# Side-chain changes in a nanobody designed against an Lrp/AsnC ligand binding domain

The target was an Lrp/AsnC ligand binding domain-containing protein from Paracoccaceae, possibly represented here by a single domain.

Target sequence: MTNLVFVQLRCRPGTTYKVAEQILLKEVHSELYSTSGDYDLIMKLYVPEGEDTGKFINGILADVTELERSLTTMTFKAF

Starting nanobody sequence: QVQLVESGGGSVQAGGSLRLSCAASGVTDSIFLMGWFRQAPGKQREFVAAIGLIGGTLYYADSVKGRFTITRDNAKNTMYLQMDSLKPEDTAVYYCNAFTLLPSGRIKAYWGQGTQVTVSS

Co-folded model of the target and the binder:
């Protein structure tokens, strides 16, 4: 299992930039993209060594306003 | 590329005020978020304040809320940080930064060289 995760974020309509701004100011992500489909943003981040993945992600998102839903995708192996 | 130039740092007694400026130049039309971070010796860099350029949203760290005010002059691509009621714990190097959104969808951060703020008791 790697420490790399992807988190997709669904934002209230018209608020994607406000959610992105909040994420950027936390300085926790490696990459952040706007996306089409059911989610509005995808972020790539690395969970620090020894951190619980769920706790780490929830700690980042708990105070993010305008966020409606998130989906965390864990990774097992890089090719 | 974006270049950021800070000014306004210096020394002040506790309770005093300083005003920092950050002028942006270069390819500035892709900037969507500008802000201030600070770093004291032996500590990690921490967020201070930011302004979103699209919606005008203001962001402040809890430690500076009510004492610091961030503003922007869009015509000059210049951001200001008014720092009132300064405390010795505000002593740090203050960095201006800007976030740009590239056509690829990647986000790139630019940083100034920093300006020293020293608050003596």
């Amino acid at each position: 299992m790697t420490n790399l995760v992807f988190v997709q974020l669904r934002c209230r309509p018209g608020t994607t930039y406000k959610v992105a701004e909040q994420i950027l100011l936390k300085e926790v992500h490696s990459e952040l993209y706007s996306t089409s489909g059911d989610y509005d943003l995808i972020m790539k981040l690395y969970v620090p060594e020894g951190e619980d993945t769920g706790k780490f992600i929830n700690g980042i998102l708990a105070d993010v306003t305008e966020l409606e839903r998130s989906l965390t995708t864990m990774t097992f192996k890089a090719f | 590329q974006v270049q950021l130039v800070e000014s306004g740092g210096g020394s002040v007694q506790a309770g005093g005020s300083l005003r920092l400026s950050c002028a942006a130049s270069g390819v500035t039309d892709s900037i969507f978020l500008m802000g201030w971070f600070r770093q004291a010796p032996g500590k990690q860099r921490e967020f201070v304040a930011a302004i979103g350029l699209i919606g005008g949203t203001l962001y402040y760290a809890d430690s500076v809320k009510g004492r610091f005010t961030i503003t922007r002059d869009n015509a000059k691509n210049t951001m200001y940080l008014q720092m009132d009621s300064l405390k010795p714990e505000d002593t740090a190097v203050y960095y201006c930064n800007a976030f740009t959104l590239l056509p690829s969808g990647r986000i790139k951060a630019y940083w100034g060289q920093g300006t020293q703020v020293t608050v003596s008791s």

Residues are numbered sequentially along each chain, without an antibody numbering scheme. All structures and binding effects were predicted by computer, and none was measured.

The site centred on a target helix carrying Y17, E21, Q22, L24 and L25, with E27 in the adjoining loop and strands nearby. In the starting design, binder F32, L33, F99 and I107 surrounded target L24, while binder L33, F37, F47, A50 and Y59 covered target L25. Binder I54 rested against target Y17, binder Y59 hydrogen-bonded to target E21, and binder R45 formed a salt bridge with target E27. Each step was built on the current lead, initially this design, and compared with it.

## Step 1. Position 32

Substituting F to P at position 32, in CDR1, gave a design that ranked worse. The phenylalanine had lain against target L24, whereas the proline only grazed target E21. Binder R106 gained a salt bridge with target E31, but this apparently did not make up for the lost hydrophobic contact. The starting design remained the lead.

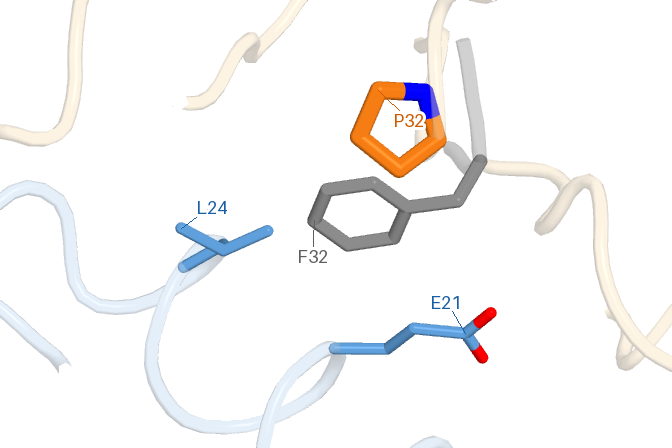
F to P at binder position 32 near target E21 and L24, with the old side chain gray, the new one orange and the target residues blue. Here and below, any dashes link polar atoms that lie close in one sampled model; some don't hold up in repeat predictions, and the text doesn't count them.

## Step 2. Positions 54 and 59

With I to T at position 54 and Y to D at position 59, both in CDR2, the design ranked far worse, and no reliable complex was predicted. Binder I54 had contacted target Y17, and binder Y59 had spanned target E21, Q22 and L25 while hydrogen-bonding to E21. Both replacements were smaller and more polar, and the aspartate may have been repelled by E21. Their effects could not be separated, and neither was kept.

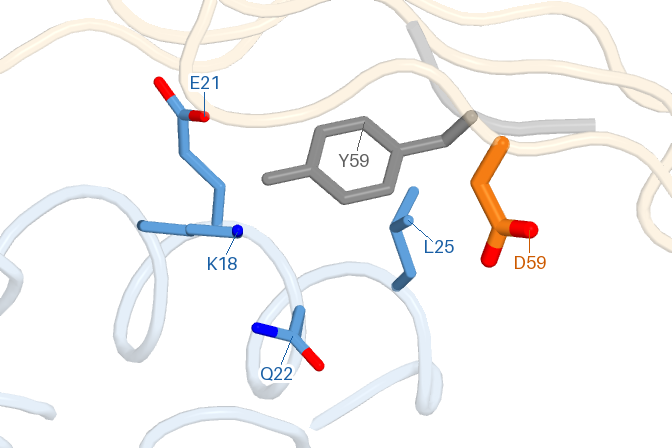
Y to D at binder position 59, with target K18, E21, Q22 and L25.

## Step 3. Positions 33, 52 and 105

Three substitutions, L to I at position 33, G to A at position 52 and G to F at position 105, together ranked worse. Binder L33 had reached target E21, L24 and L25, but isoleucine, which branches closer to the backbone, reached only E21. Binder A52 brushed E21 just as the glycine had, and F105 in CDR3 found no lasting contact. Binder I54 also lost target Y17. Weaker coverage of the target leucines was a plausible cause, though not an isolated one, and the lead was unchanged.

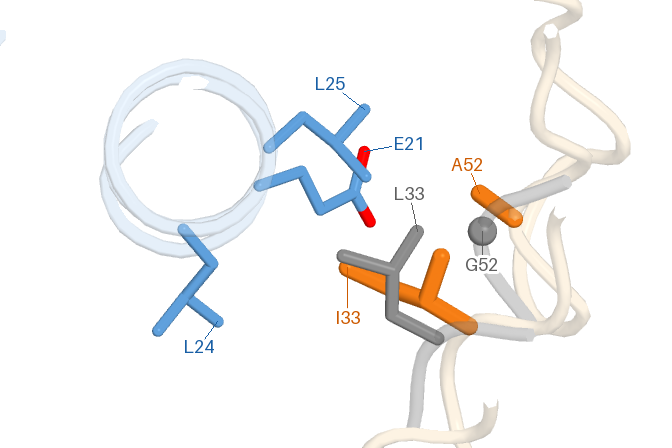
L to I at binder position 33 and G to A at position 52, with target E21, L24 and L25.

## Step 4. Position 55

The design carrying G to T at position 55, in CDR2, ranked better and became the current lead. The glycine had made no consistent contact. Threonine sat against target Y17, K18 and E21 and hydrogen-bonded to E21, suggesting that its methyl and hydroxyl groups suited this partly polar stretch of helix.

Elsewhere, binder F32 gained target Y17, although binder Y59 lost target Q22. CDR3 also formed backbone hydrogen bonds along a target strand, from binder G105 to target S34 and from binder I107 to target L32.

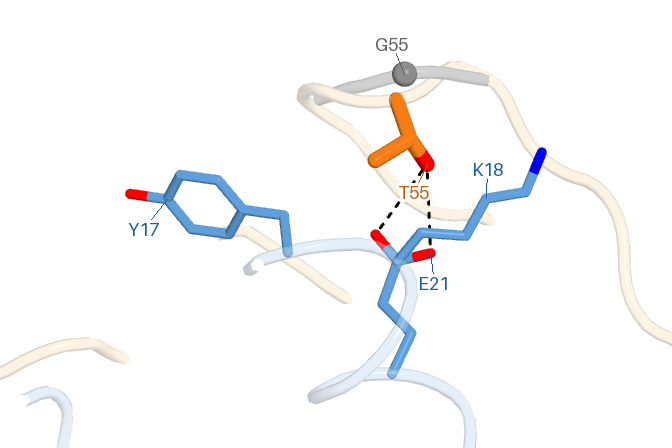
G to T at binder position 55, with target Y17, K18 and E21.

## Step 5. Position 32

Changing F to M at position 32 ranked worse than the current lead, which was retained. The ring had bridged target Y17, E21 and L24, but methionine kept only L24. The CDR3 backbone bonds to target L32 and S34 disappeared, despite new contacts from binder Y59 to target K18 and Q22 and from binder W111 to target E27. Hydrophobicity alone therefore seemed insufficient here, and the broad, rigid ring probably mattered.

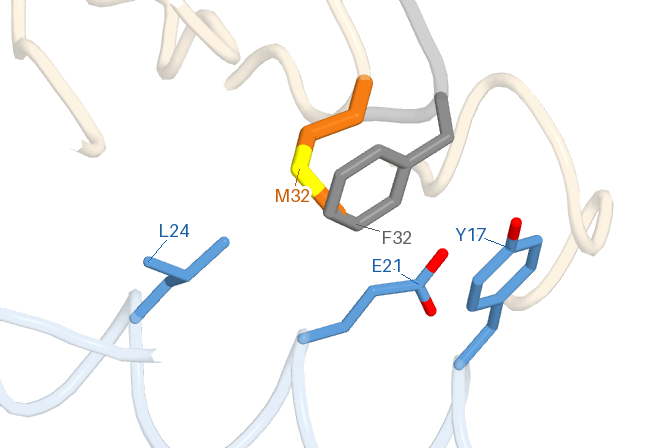
F to M at binder position 32, with target Y17, E21 and L24.

## Step 6. Positions 32, 33 and 59

A variant combining F to Y at position 32, L to F at position 33 and Y to R at position 59 ranked far worse and was discarded. It could not be placed on the target with any certainty. The original residues had together covered target Y17, E21, L24 and L25. Added bulk may have crowded this patch, and arginine, although opposite in charge to E21, lacked the ring that had lain against L25. No single substitution could be blamed.

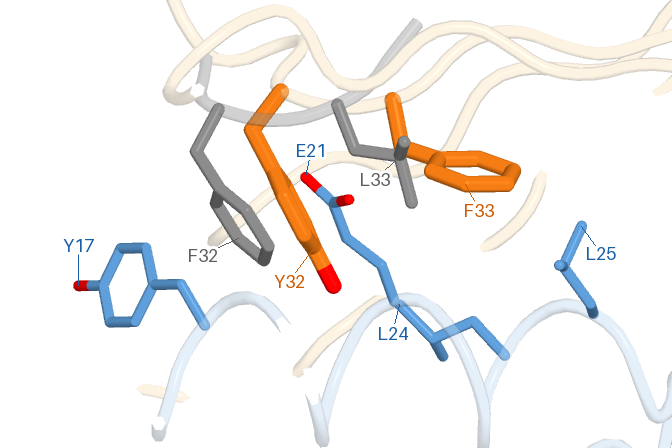
L to F at binder position 33 and F to Y at position 32, with target Y17, E21, L24 and L25.

## Step 7. Position 105

On its own, G to E at position 105 ranked worse and was not adopted. The backbone hydrogen bond from binder G105 to target S34 gave way to marginal contact between the glutamate and target Y33, while binder Y59 regained target Q22. Glycine permits backbone shapes that other residues disfavor, which may have helped CDR3 meet the strand.

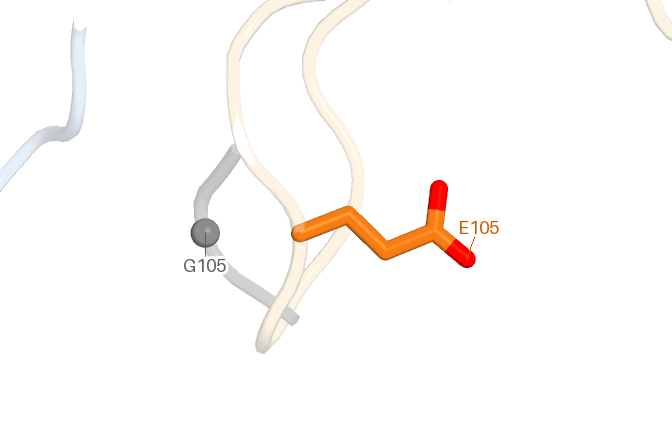
G to E at binder position 105, with the old binder laid onto the new pose and no target residue near enough to draw.

## Step 8. Positions 33, 55 and 59

The combination of L to Y at position 33, T to G at position 55 and Y to E at position 59 ranked far worse, yielding no dependable binding arrangement. It removed both the threonine and the tyrosine that had hydrogen-bonded to target E21, introduced a like charge nearby, and put a larger residue where leucine had met target L24 and L25. Because the starting design had docked with G55, that reversion alone could not explain the result. The lead from step 4 stayed in place.

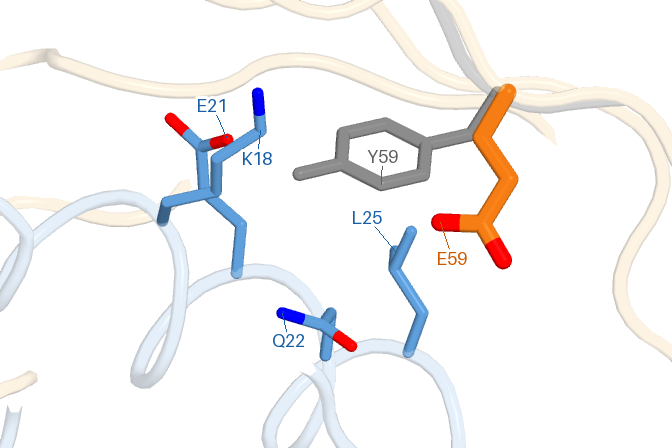
Y to E at binder position 59, laid onto the earlier design's pose, with target K18, E21, Q22 and L25.

## Step 9. Positions 32, 101 and 106

Introducing F to H at position 32, L to I at position 101 and R to K at position 106 produced a variant that ranked worse and was dropped. The smaller, more polar histidine only skimmed target E21 and L24. Binder I101 met target L24, whereas the leucine had been at the fringe of target Y17 and S34. Binder K106 kept the arginine's contact with target E31 but not with target Y33.

CDR3 appeared to shift along the strand: its earlier backbone bonds were replaced by bonds from binder S104 to target Y33 and from binder G105 to target L32. Binder F37 also lost target L25. The individual contributions remained unresolved.

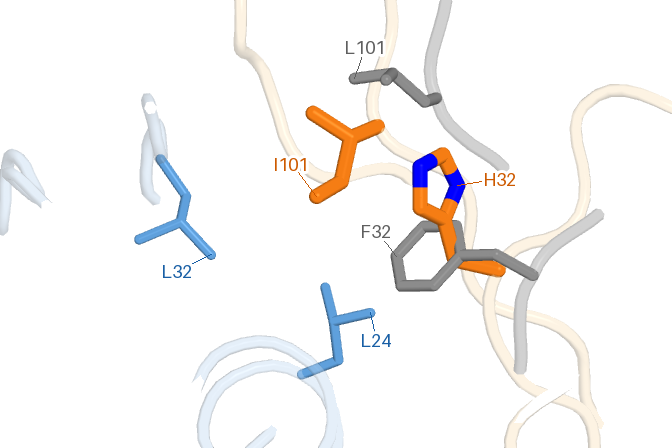
F to H at binder position 32 and L to I at position 101, with the old binder laid onto the new pose and target L24 and L32 shown.

## Step 10. Position 101

The single substitution L to H at position 101 also ranked worse, leaving the lead unchanged. Direct contacts explained little, since the leucine had only lightly touched target Y17 and S34, and histidine still grazed Y17. However, the CDR3 backbone bonds to the strand were lost, along with the packing of binder I107 against target L32. The leucine may have helped hold the loop in position.

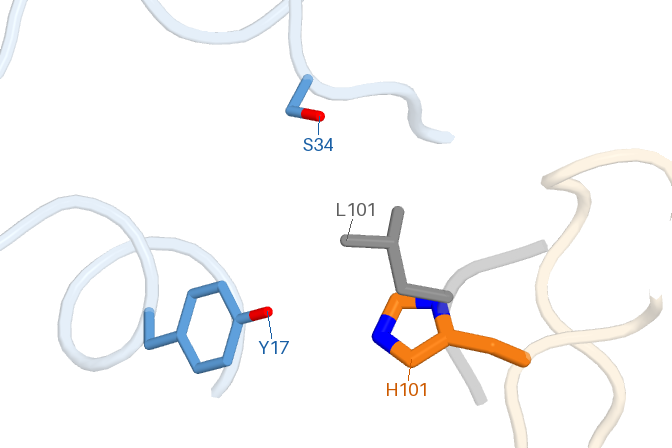
L to H at binder position 101, with target Y17 and S34.

## Step 11. Positions 29, 100 and 106

Together, D to S at position 29, T to S at position 100 and R to Y at position 106 ranked better, and all three were carried forward. Positions 29 in CDR1 and 100 in CDR3 had no persistent target contact before or after. Binder Y106 lay against target E31 and Y33, as the arginine had. An aromatic ring may have fitted well beside Y33, but the contacts did not account for the gain, and no substitution could be credited alone.

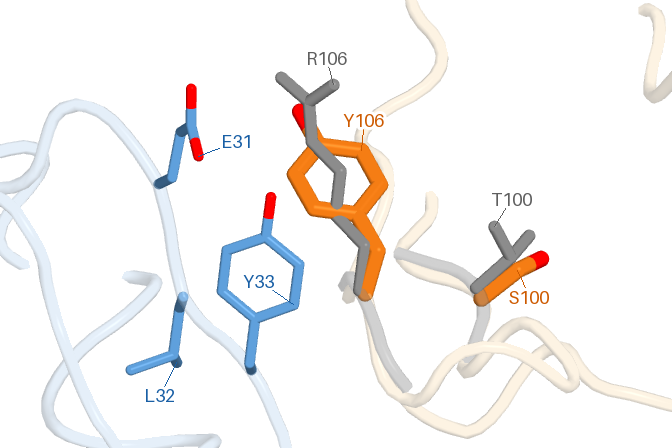
R to Y at binder position 106 and T to S at position 100, with target E31, L32 and Y33.

## Step 12. Positions 32, 99 and 106

Against the new lead, F to I at position 32, F to V at position 99 and Y to K at position 106 ranked far worse as a set, and none was retained. Binder I32 kept target L24 but lost Y17 and E21, and V99 scarcely reached L24. Binder K106 formed a salt bridge with target E31 while giving up target Y33. Binder L33 lost target E21 and L24, and binder F37 lost target L25. The salt bridge and new backbone hydrogen bonds from binder I54 and T55 to target E21 apparently could not offset the thinner hydrophobic cover.

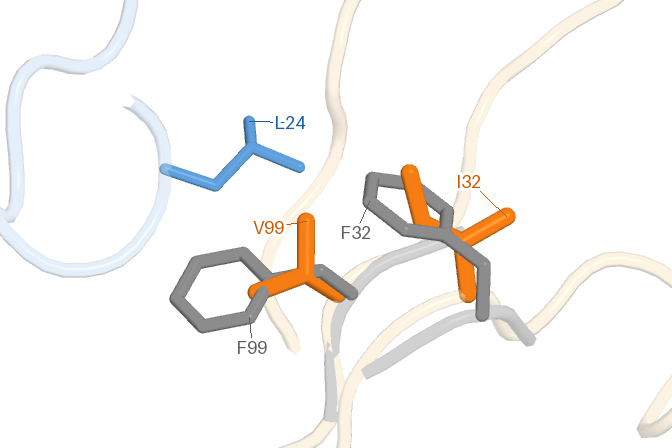
F to I at binder position 32 and F to V at position 99, with the old binder laid onto the new pose and target L24 shown.

## Step 13. Position 32

Removing the side chain with F to G at position 32 ranked far worse, so the phenylalanine stayed. Of the contacts with target Y17, E21 and L24, only a faint touch on E21 survived. As with methionine, the CDR3 backbone bonds to target L32 and S34 vanished, and binder Y106 also left target Y33. This suggested that F32 both covered the helix and supported CDR3 against the strand.

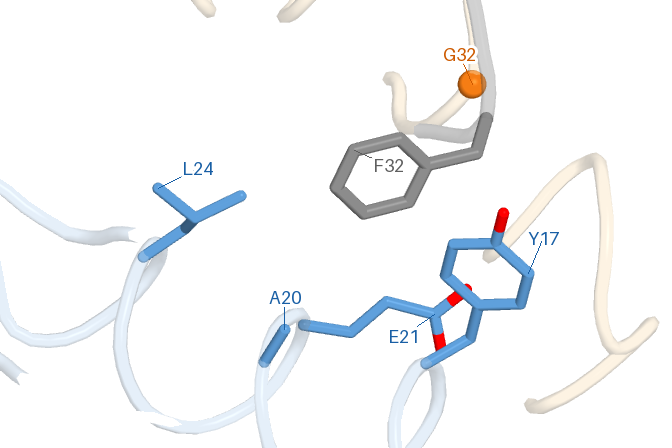
F to G at binder position 32, with target Y17, A20, E21 and L24.

## Step 14. Positions 32, 52 and 54

The design with F to N at position 32, G to D at position 52 and I to S at position 54 ranked far worse, with no trustworthy model of the complex. Small polar residues replaced hydrophobic side chains that had contacted target Y17, and an acid replaced the glycine bordering target E21. Lost packing and charge repulsion were both plausible causes. The lead was kept.

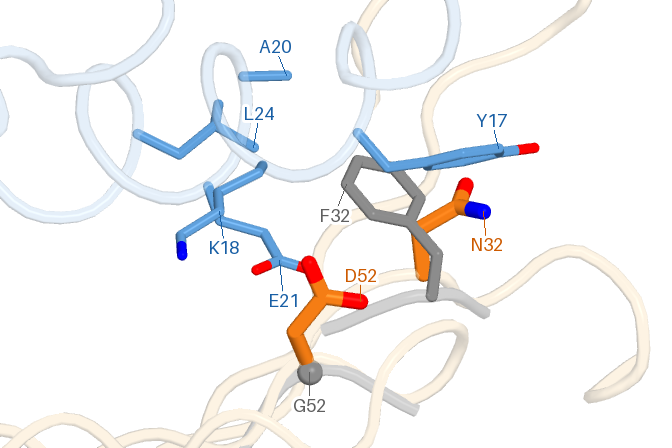
F to N at binder position 32 and G to D at position 52, laid onto the earlier design's pose, with target Y17, K18, A20, E21 and L24.

## Step 15. Positions 32 and 52

Pairing F to W at position 32 with G to R at position 52 ranked far worse and was rejected. The prediction did not settle on a credible docking. Tryptophan enlarged the ring that had fitted against target Y17, E21 and L24, and arginine put a long side chain where glycine had just approached E21. Crowding may have outweighed any charge attraction, though neither substitution was tested alone.

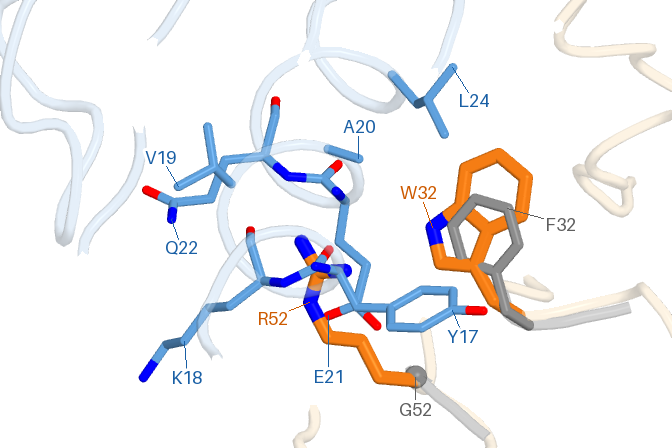
F to W at binder position 32 and G to R at position 52, laid onto the earlier design's pose, with target Y17, K18, V19, A20, E21, Q22 and L24.

## Step 16. Positions 99 and 108

With F to Y at position 99 and K to P at position 108, both in CDR3, the design ranked better and took over as the lead. Tyrosine preserved the aromatic contact with target L24, and neither lysine nor proline engaged the target consistently. Binder F32 gained contact with target A20. Proline may have stiffened the loop next to binder I107, but the two substitutions were not separated, and the contacts offered only a partial explanation.

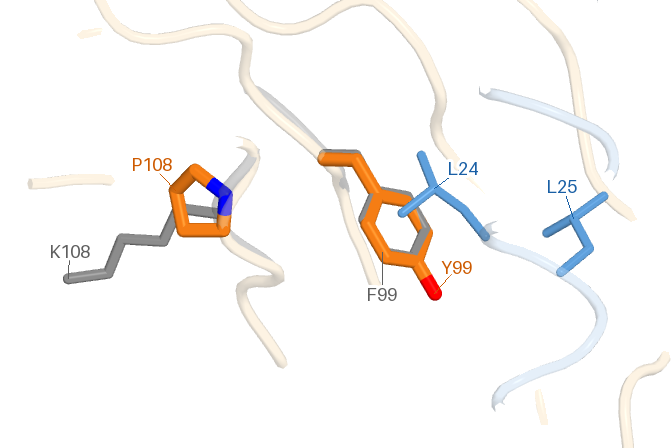
F to Y at binder position 99 and K to P at position 108, with target L24 and L25.

## The final design

The design from step 16 was the best overall. It ranked far better than the start, and its interface was predicted with confidence. It carried S29, T55, Y99, S100, Y106 and P108 from steps 4, 11 and 16.

Final sequence: QVQLVESGGGSVQAGGSLRLSCAASGVTSSIFLMGWFRQAPGKQREFVAAIGLITGTLYYADSVKGRFTITRDNAKNTMYLQMDSLKPEDTAVYYCNAYSLLPSGYIPAYWGQGTQVTVSS

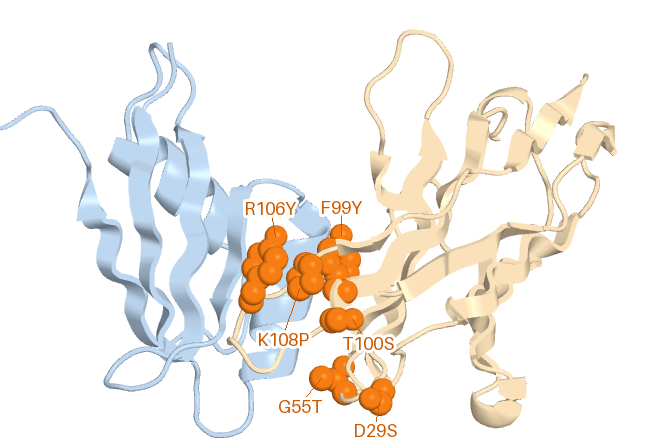
The whole final complex, with the target pale blue, the binder pale orange and side chains that differ from the start as orange spheres.

## What the predictions favored

The predictions favored close hydrophobic coverage of the target helix. Binder F32 spanned target Y17, A20, E21 and L24, and every design that replaced it ranked lower, including those with only proline, methionine or glycine substituted. Binder L33, I107 and an aromatic residue at position 99 completed the cover of target L24. Binder L33, F37, F47, A50 and Y59 enclosed target L25, while I54 and L101 met target Y17.

Among polar contacts, the favored designs had neutral hydrogen-bonding residues, binder T55 and Y59, at target E21, and kept the salt bridge from binder R45 to target E27. Threonine at position 55 was the only gain traced to a single substitution. Along the target strand, they used backbone bonds from binder G105 and I107, with Y106 against target E31 and Y33.

The predictions argued against replacing binder F32, putting glutamate in place of G105 or putting histidine in place of L101. Charged residues at binder positions 52 and 59 and aromatic residues at position 33 also appeared unfavorable, although these were tested only in combinations. New salt bridges to target E31 did not rescue designs that had lost packing against the helix.